Designing a minibinder against ArdA

The target is the antirestriction protein ArdA from Streptococcus, possibly a single domain of it. All binding outcomes here are predicted from modelled target–binder complexes, with neither structures nor binding measured.

Target sequence: MVNFSDEPRRDSVTFFEQILARHDKIFTYQELDNFVYELLLEDGTKYLVWLTNKYTVSINDVVEKIAEGLDALVTISGWNDYTYEAKEYALQQHFGLFKIREFMGALNYPDPSQYYMEIDEEDGKRLYGEHGYKFD

Starting design: MRRRRRRRRERRSALAEALAEELESDEDFNKIFQIMMKLLRRGEDNLSPEENELLDFLLDIIFYIFDARSQ

Folding the sequences together gives this model.
Amino acid sequence: MVNFSDEPRRDSVTFFEQILARHDKIFTYQELDNFVYELLLEDGTKYLVWLTNKYTVSINDVVEKIAEGLDALVTISGWNDYTYEAKEYALQQHFGLFKIREFMGALNYPDPSQYYMEIDEEDGKRLYGEHGYKFD
Amino acid sequence: MRRRRRRRRERRSALAEALAEELESDEDFNKIFQIMMKLLRRGEDNLSPEENELLDFLLDIIFYIFDARSQ
Repeated sequence: MVNFSDEPRRDSVTFFEQILARHDKIFTYQELDNFVYELLLEDGTKYLVWLTNKYTVSINDVVEKIAEGLDALVTISGWNDYTYEAKEYALQQHFGLFKIREFMGALNYPDPSQYYMEIDEEDGKRLYGEHGYKFD
Repeated sequence: MRRRRRRRRERRSALAEALAEELESDEDFNKIFQIMMKLLRRGEDNLSPEENELLDFLLDIIFYIFDARSQ
């Protein structure tokens, strides 16, 4: 019971699926087990995304999901976040680590894993509308 | 400039919370969702700074609605 709050709530799952169904870069999707989604992207590639409600995603979470063969992780609630270290590691490994706004923007790029949003240096909050993309 | 951005964000978040408390119907939620999706479908690079701020605002409202419903 300790991690029951990490599971996405029903309205969050519905919201996420409505986005998947309507995003121009997603041709179709299929829900697998344990909140893993297989996306068929517009360019024909498959993209495996884990949806979580984890309040703070750590580097250990990223390591675990890479080992499971996933391509990305989305923490869904607006107040959820991830550590700086987790995001830096994800970028290095070409693994997508996102809040929902980042996820929606990242799919517009050839390698979504390299998309990031800027951080306000004073409070550590994401600066929606300000983003970067690493070209490799 | 960073203090102005933080204060604007704080005011937007407070307004979103207040609006979410006033929005009780599924019809109101669907209207907000439809506007949000129109912005998302255009793509972030095709949105003005003001439109990107609106998208942030709509997302804040949606998540405050979810929080209120989960109580």

The 71-residue binder sits mainly on its second and third helices. Its F33, M36, M37, L40 and F63 cover a largely nonpolar patch formed by target F15, I19, I100 and M104. Binder R41 pairs with target D24, while E44 and D56 pair with target R101. Arginines on the first helix reach the target's acidic C-terminal region.

Candidate 1. Per the model, R3Q, R41K and D67P together probably impair recognition of the target. In the starting design, R3 has no steady contact, R41 forms a salt bridge with target D24 and a hydrogen bond to the backbone of target R22, and D67 grazes target R9 and W79. The edited binder cannot be placed reliably, so its contacts are unknown. Proline may disrupt helix 3, and lysine may not replace arginine's paired interactions.

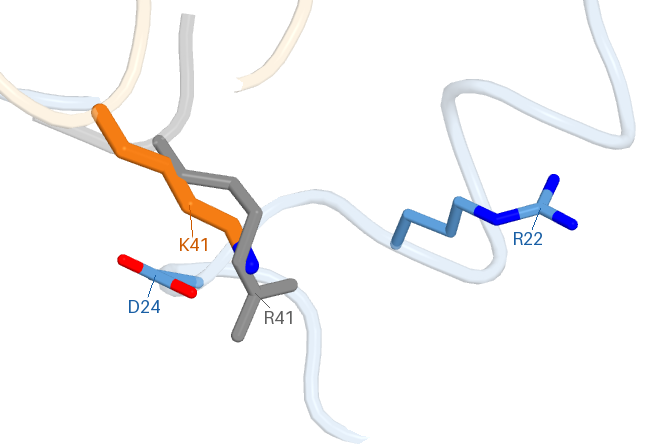
R41K near target R22 and D24, with the old side chain gray, the new one orange and target residues blue. In every panel, a dashed line is a polar contact in that particular model; some don't hold up in repeat predictions, and the text doesn't count them.

Candidate 2. Here L40V raises predicted binding greatly. Both side chains, on helix 2, rest against target M104. The gains appear elsewhere: binder F33 and M36 now reach target I19, and N52 adds a backbone hydrogen bond with target R101. The shorter valine plausibly lets the helix settle closer. This becomes the working design.

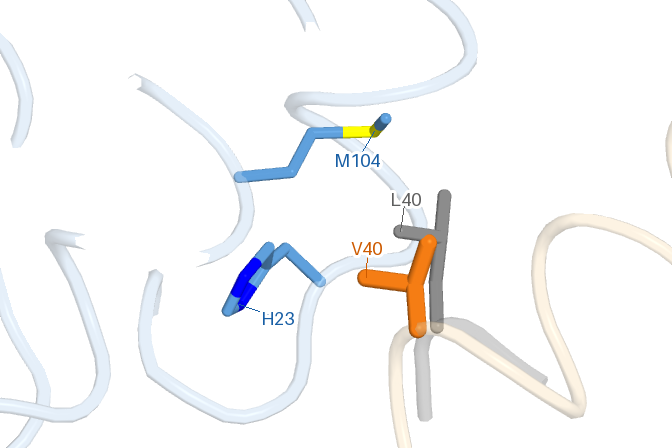
L40V with target H23 and M104.

Candidate 3. As long as N30M, Y64L and F66D are included, the binder is expected to fall far below the working design. Position 30 stays at the fringe, and L64 gives up the tyrosine's contact with target W79. D66 gains a salt bridge with target R9, but leaves target F15 and puts a negative charge beside target D11. Lost packing and charge repulsion could both contribute.

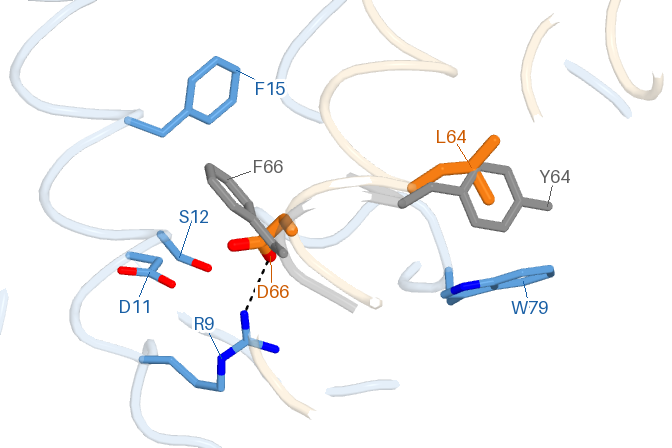
F66D and Y64L with target R9, D11, S12, F15 and W79.

Candidate 4. For L55A, predicted binding deteriorates sharply relative to the working design. The leucine on helix 3 lies against target R101, which alanine hardly reaches. Binder L59 also loses target M104, and R41 loses its hydrogen bond to target R22. An arginine's long stem offers nonpolar surface, and covering it here seems to steady the wider interface.

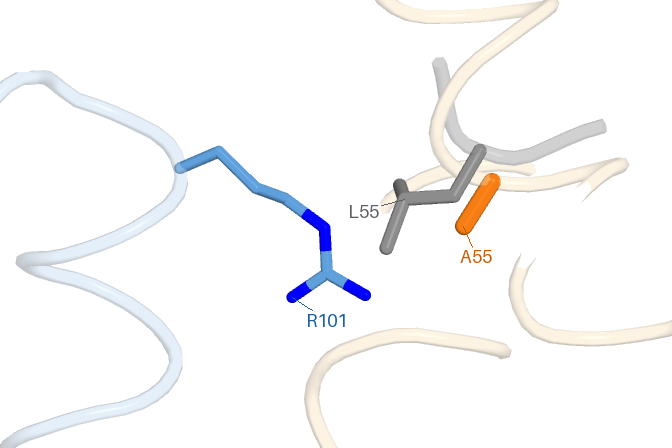
L55A with target R101.

Candidate 5. The D67G, R69A and S70T variant shows much reduced predicted binding. All three original residues, near the end of helix 3, touch the target only lightly. T70 gains contact with target W79, but binder F63 loses target I76 and M36 loses target I19. The local contacts do not explain so large a drop, though glycine may loosen the helix.

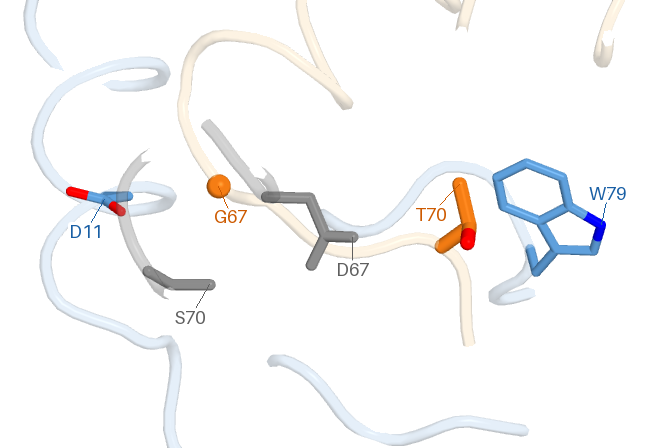
S70T and D67G with target D11 and W79, the old binder laid onto the new pose.

Candidate 6. Per the model, R6N, E44M and F66H probably weaken recognition. Position 6 still only brushes target D123, and H66 keeps the phenylalanine's contacts with target D11 and F15. The clearest change is in the loop, where E44 hydrogen bonds to target Y115 and H131, whereas methionine merely rests on target G105. This is a plausible cost, although helix 1 also loses salt bridges to target D123 and E130.

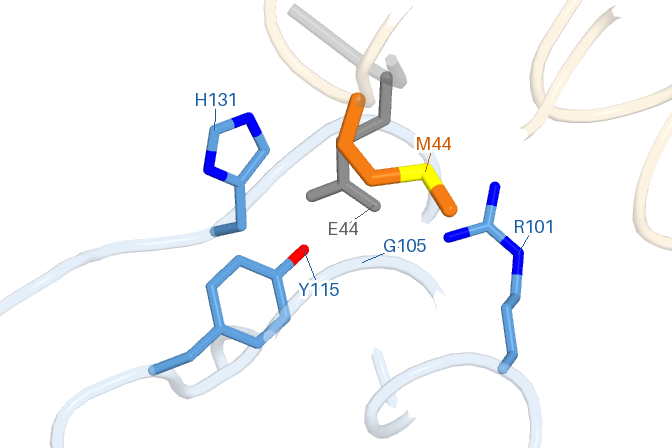
E44M with target R101, G105, Y115 and H131.

Candidate 7. Here F33W, Q34T and R41M lower predicted binding steeply. On helix 2, W33 covers the same target residues as phenylalanine (F15, Q18, I19 and R22), and T34 drops a faint contact with target R22. M41 lies against target H23 and D24 but cannot make arginine's salt bridge or hydrogen bond. The binder shifts, and its M36 and M37 leave target I19. The bulkier ring, the missing charge or both may be responsible.

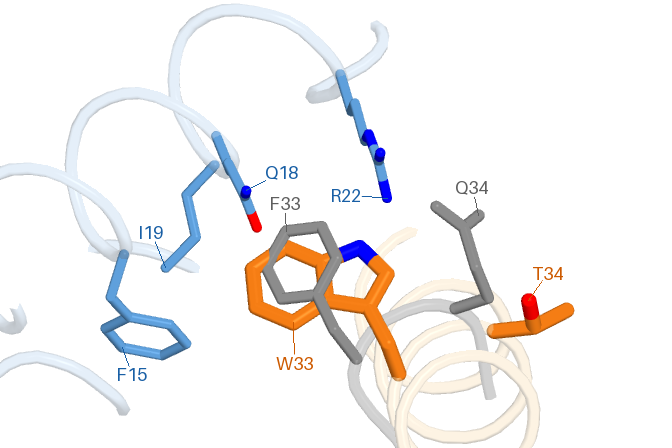
F33W and Q34T with target F15, Q18, I19 and R22.

Candidate 8. With D45H, L55E and F63Y included, the binder is predicted to underperform the working design by a wide margin. H45 loses the aspartate's hydrogen bonds to target Y109 and H131. E55 adds a salt bridge with target R101, and Y63 keeps the ring's contacts while adding a hydrogen bond to the backbone of target I76. Binder M36, meanwhile, leaves target F15. The new polar bonds may not repay the cost of burying polar groups and losing the loop's bonds.

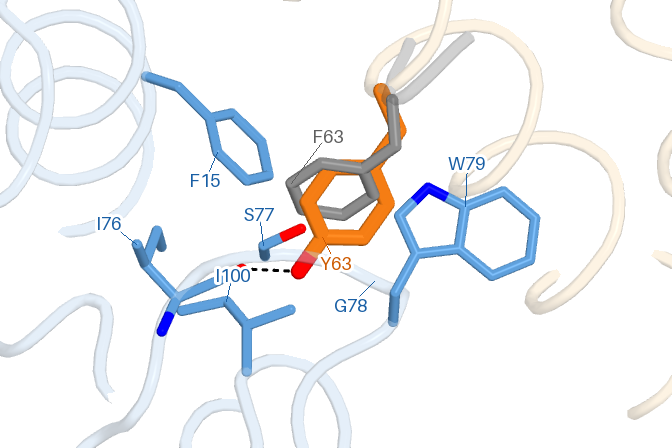
F63Y with target F15, I76, S77, G78, W79 and I100.

Candidate 9. For F63M, computed binding deteriorates greatly. Phenylalanine on helix 3 fills a pocket lined by target F15, I76, S77, G78 and I100, of which methionine reaches only F15 and S77. Binder Y64 also loses target W79, and M36 loses target F15 and I19. Being nonpolar is apparently not enough here; the pocket seems to need a broad, rigid ring.

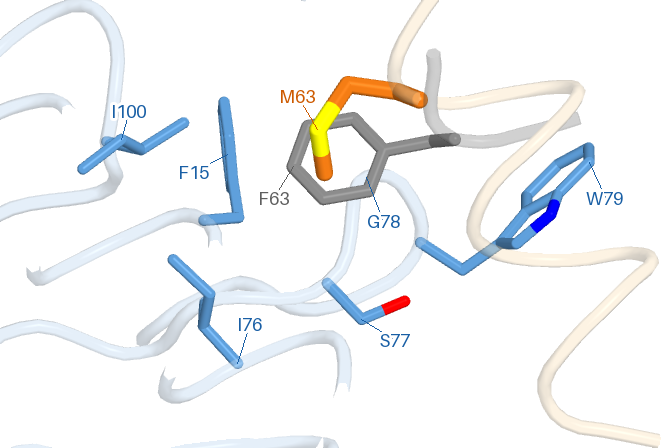
F63M with target F15, I76, S77, G78, W79 and I100.

Candidate 10. The R5W, R41E and E44V variant shows far weaker predicted binding. W5 touches target E130 without the former salt bridge. E41 pairs with target R22, giving up target D24 and the backbone hydrogen bond. V44, like methionine earlier, rests on target G105 and loses the bonds to target Y115 and H131. Several polar anchors go at once, so none can be singled out.

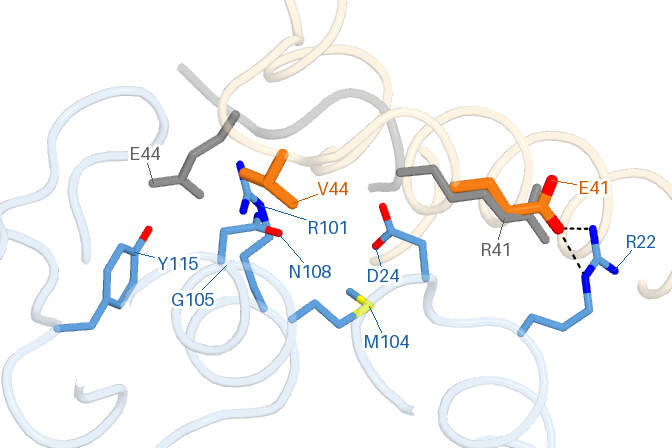
E44V and R41E with target R22, D24, R101, M104, G105, N108 and Y115.

Candidate 11. Per the model, N52R, F66I and S70N probably enhance recognition. R52 loses the asparagine's hydrogen bonds with target R101, and I66 keeps contact with target D11 and F15. Where serine only grazed the target, N70 hydrogen bonds with target R9, S12 and the backbone of D11. Binder M37 and V40 also gain target H23, while M36 and M37 leave target I19. The new network at the tip of helix 3 is a plausible source of the gain, though the edits are not separated. All three enter the working design.

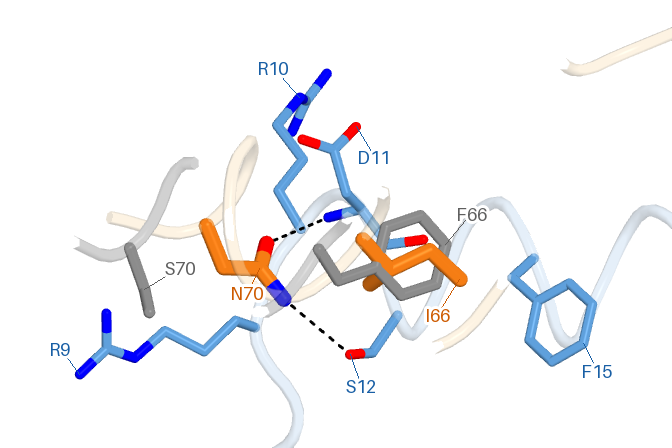
F66I and S70N with target R9, R10, D11, S12 and F15.

Candidate 12. Here F33N cuts predicted binding sharply. The ring spans target F15, Q18, I19 and R22. Asparagine keeps F15 and hydrogen bonds to Q18, but loses the other two. One hydrogen bond appears to be a poor trade for broad nonpolar coverage.

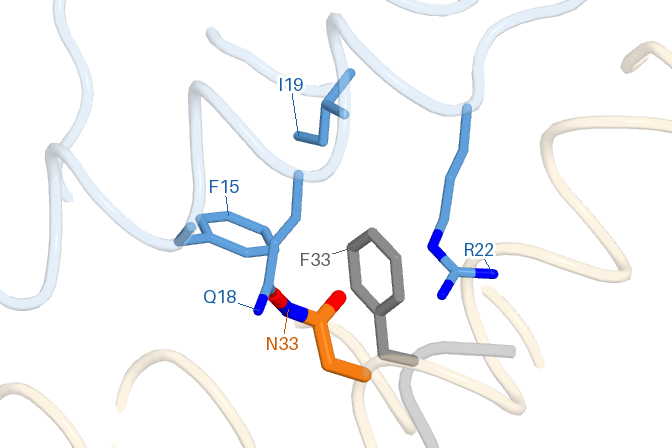
F33N with target F15, Q18, I19 and R22.

Candidate 13. With E44D included, the binder is expected to track the working design closely. In this background E44 forms a salt bridge with target R101 and a hydrogen bond to target Y115, and the shorter aspartate keeps both. The acidic group seems to matter more than its reach. The working design retains E44.

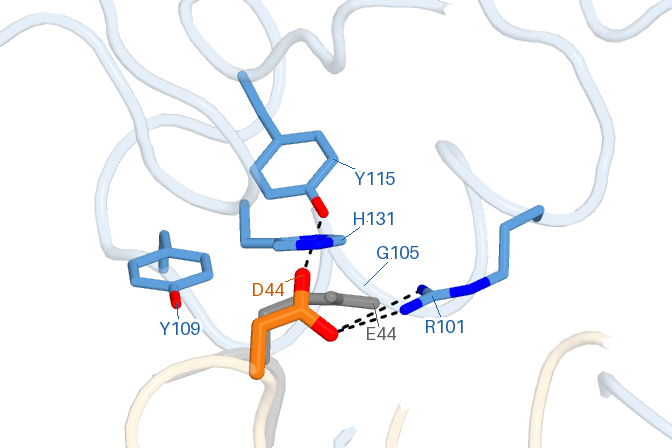
E44D with target R101, G105, Y109, Y115 and H131.

Candidate 14. For F29Y, K31A and Q34N, predicted binding persists essentially unchanged. Y29 turns a faint contact into a hydrogen bond with target Q18. Position 31 stays clear of the target, and position 34 still just skims target R22. This edge of helix 2 appears tolerant, and the edits are not carried forward.

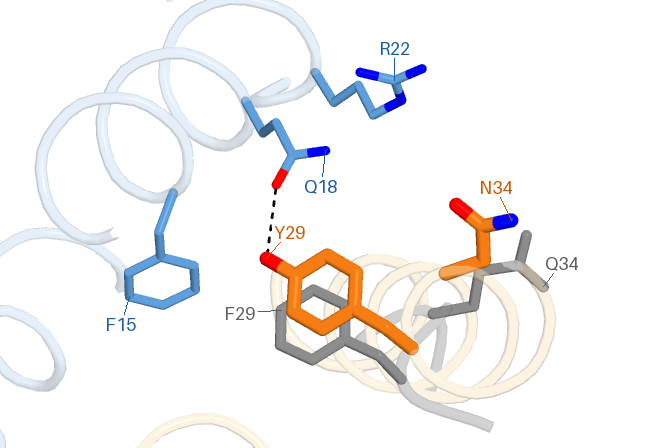
F29Y and Q34N with target F15, Q18 and R22.

Candidate 15. The N70Y variant shows reduced predicted binding. Tyrosine still leans on target R9 but makes none of the hydrogen bonds with target R9, D11 and S12. This single edit supports the inference that a compact amide suits the site.

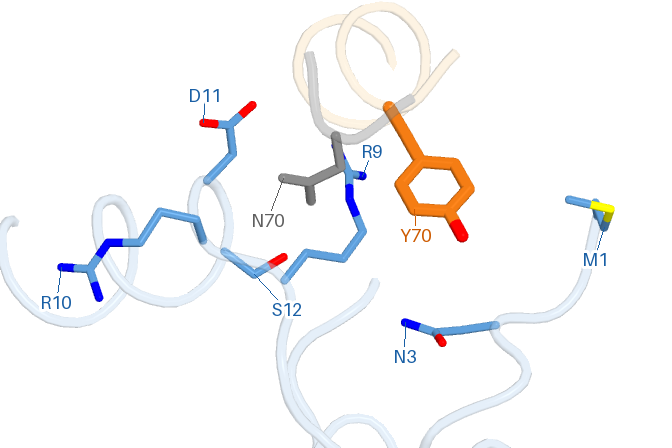
N70Y with target M1, N3, R9, R10, D11 and S12.

Candidate 16. Per the model, N30Q, E44D and R52A probably leave recognition intact. Q30 gains a hydrogen bond to target Q18, D44 again holds target R101 and Y115, and A52 drops the arginine's slight contacts with target R101 and G129. This suggests that R52 contributes little. The working design stays as it is.

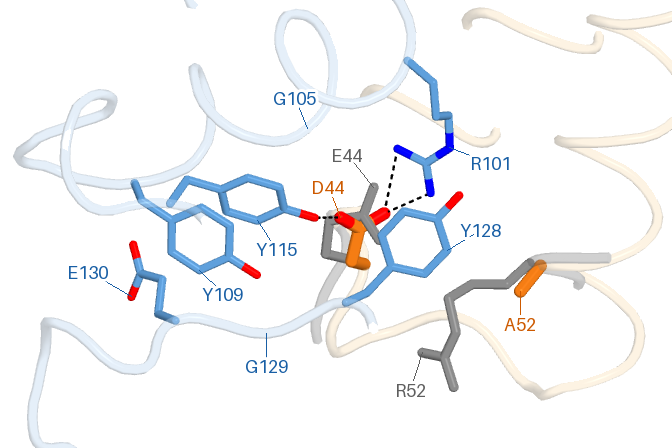
E44D and R52A with target R101, G105, Y109, Y115, Y128, G129 and E130.

The best design overall is candidate 11, carrying L40V, N52R, F66I and S70N. Its interface is modelled with confidence, and it is predicted to bind far better than the start.

Final design: MRRRRRRRRERRSALAEALAEELESDEDFNKIFQIMMKLVRRGEDNLSPEERELLDFLLDIIFYIIDARNQ

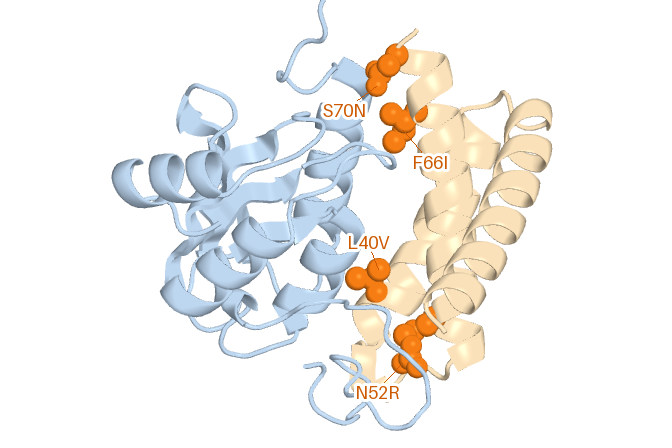
The final complex, with the target pale blue, the binder pale orange and side chains that differ from the start as orange spheres.

The predictions favor a closely fitted nonpolar core on helices 2 and 3. Single edits support binder F33 across target F15 and I19, F63 in the pocket by target G78 and I100, L55 along target R101, and valine over leucine at position 40, beside target M104. Binder M36, M37, L59 and I66 complete this surface.

Around the core, the predictions favor an acid at binder position 44 for target R101 and Y115, and asparagine at position 70 for target R9, D11 and S12. Binder R41 facing target D24, and D45 facing target Y109 and H131, look worth keeping, although they are changed only alongside other edits. Binder positions 29, 30, 31, 34 and 52 appear flexible.

The modelled results argue against shrinking binder F33, L55 or F63, and against trading packing for an isolated polar bond. More tentatively, they disfavor an acid beside target D11 and proline or glycine at binder position 67.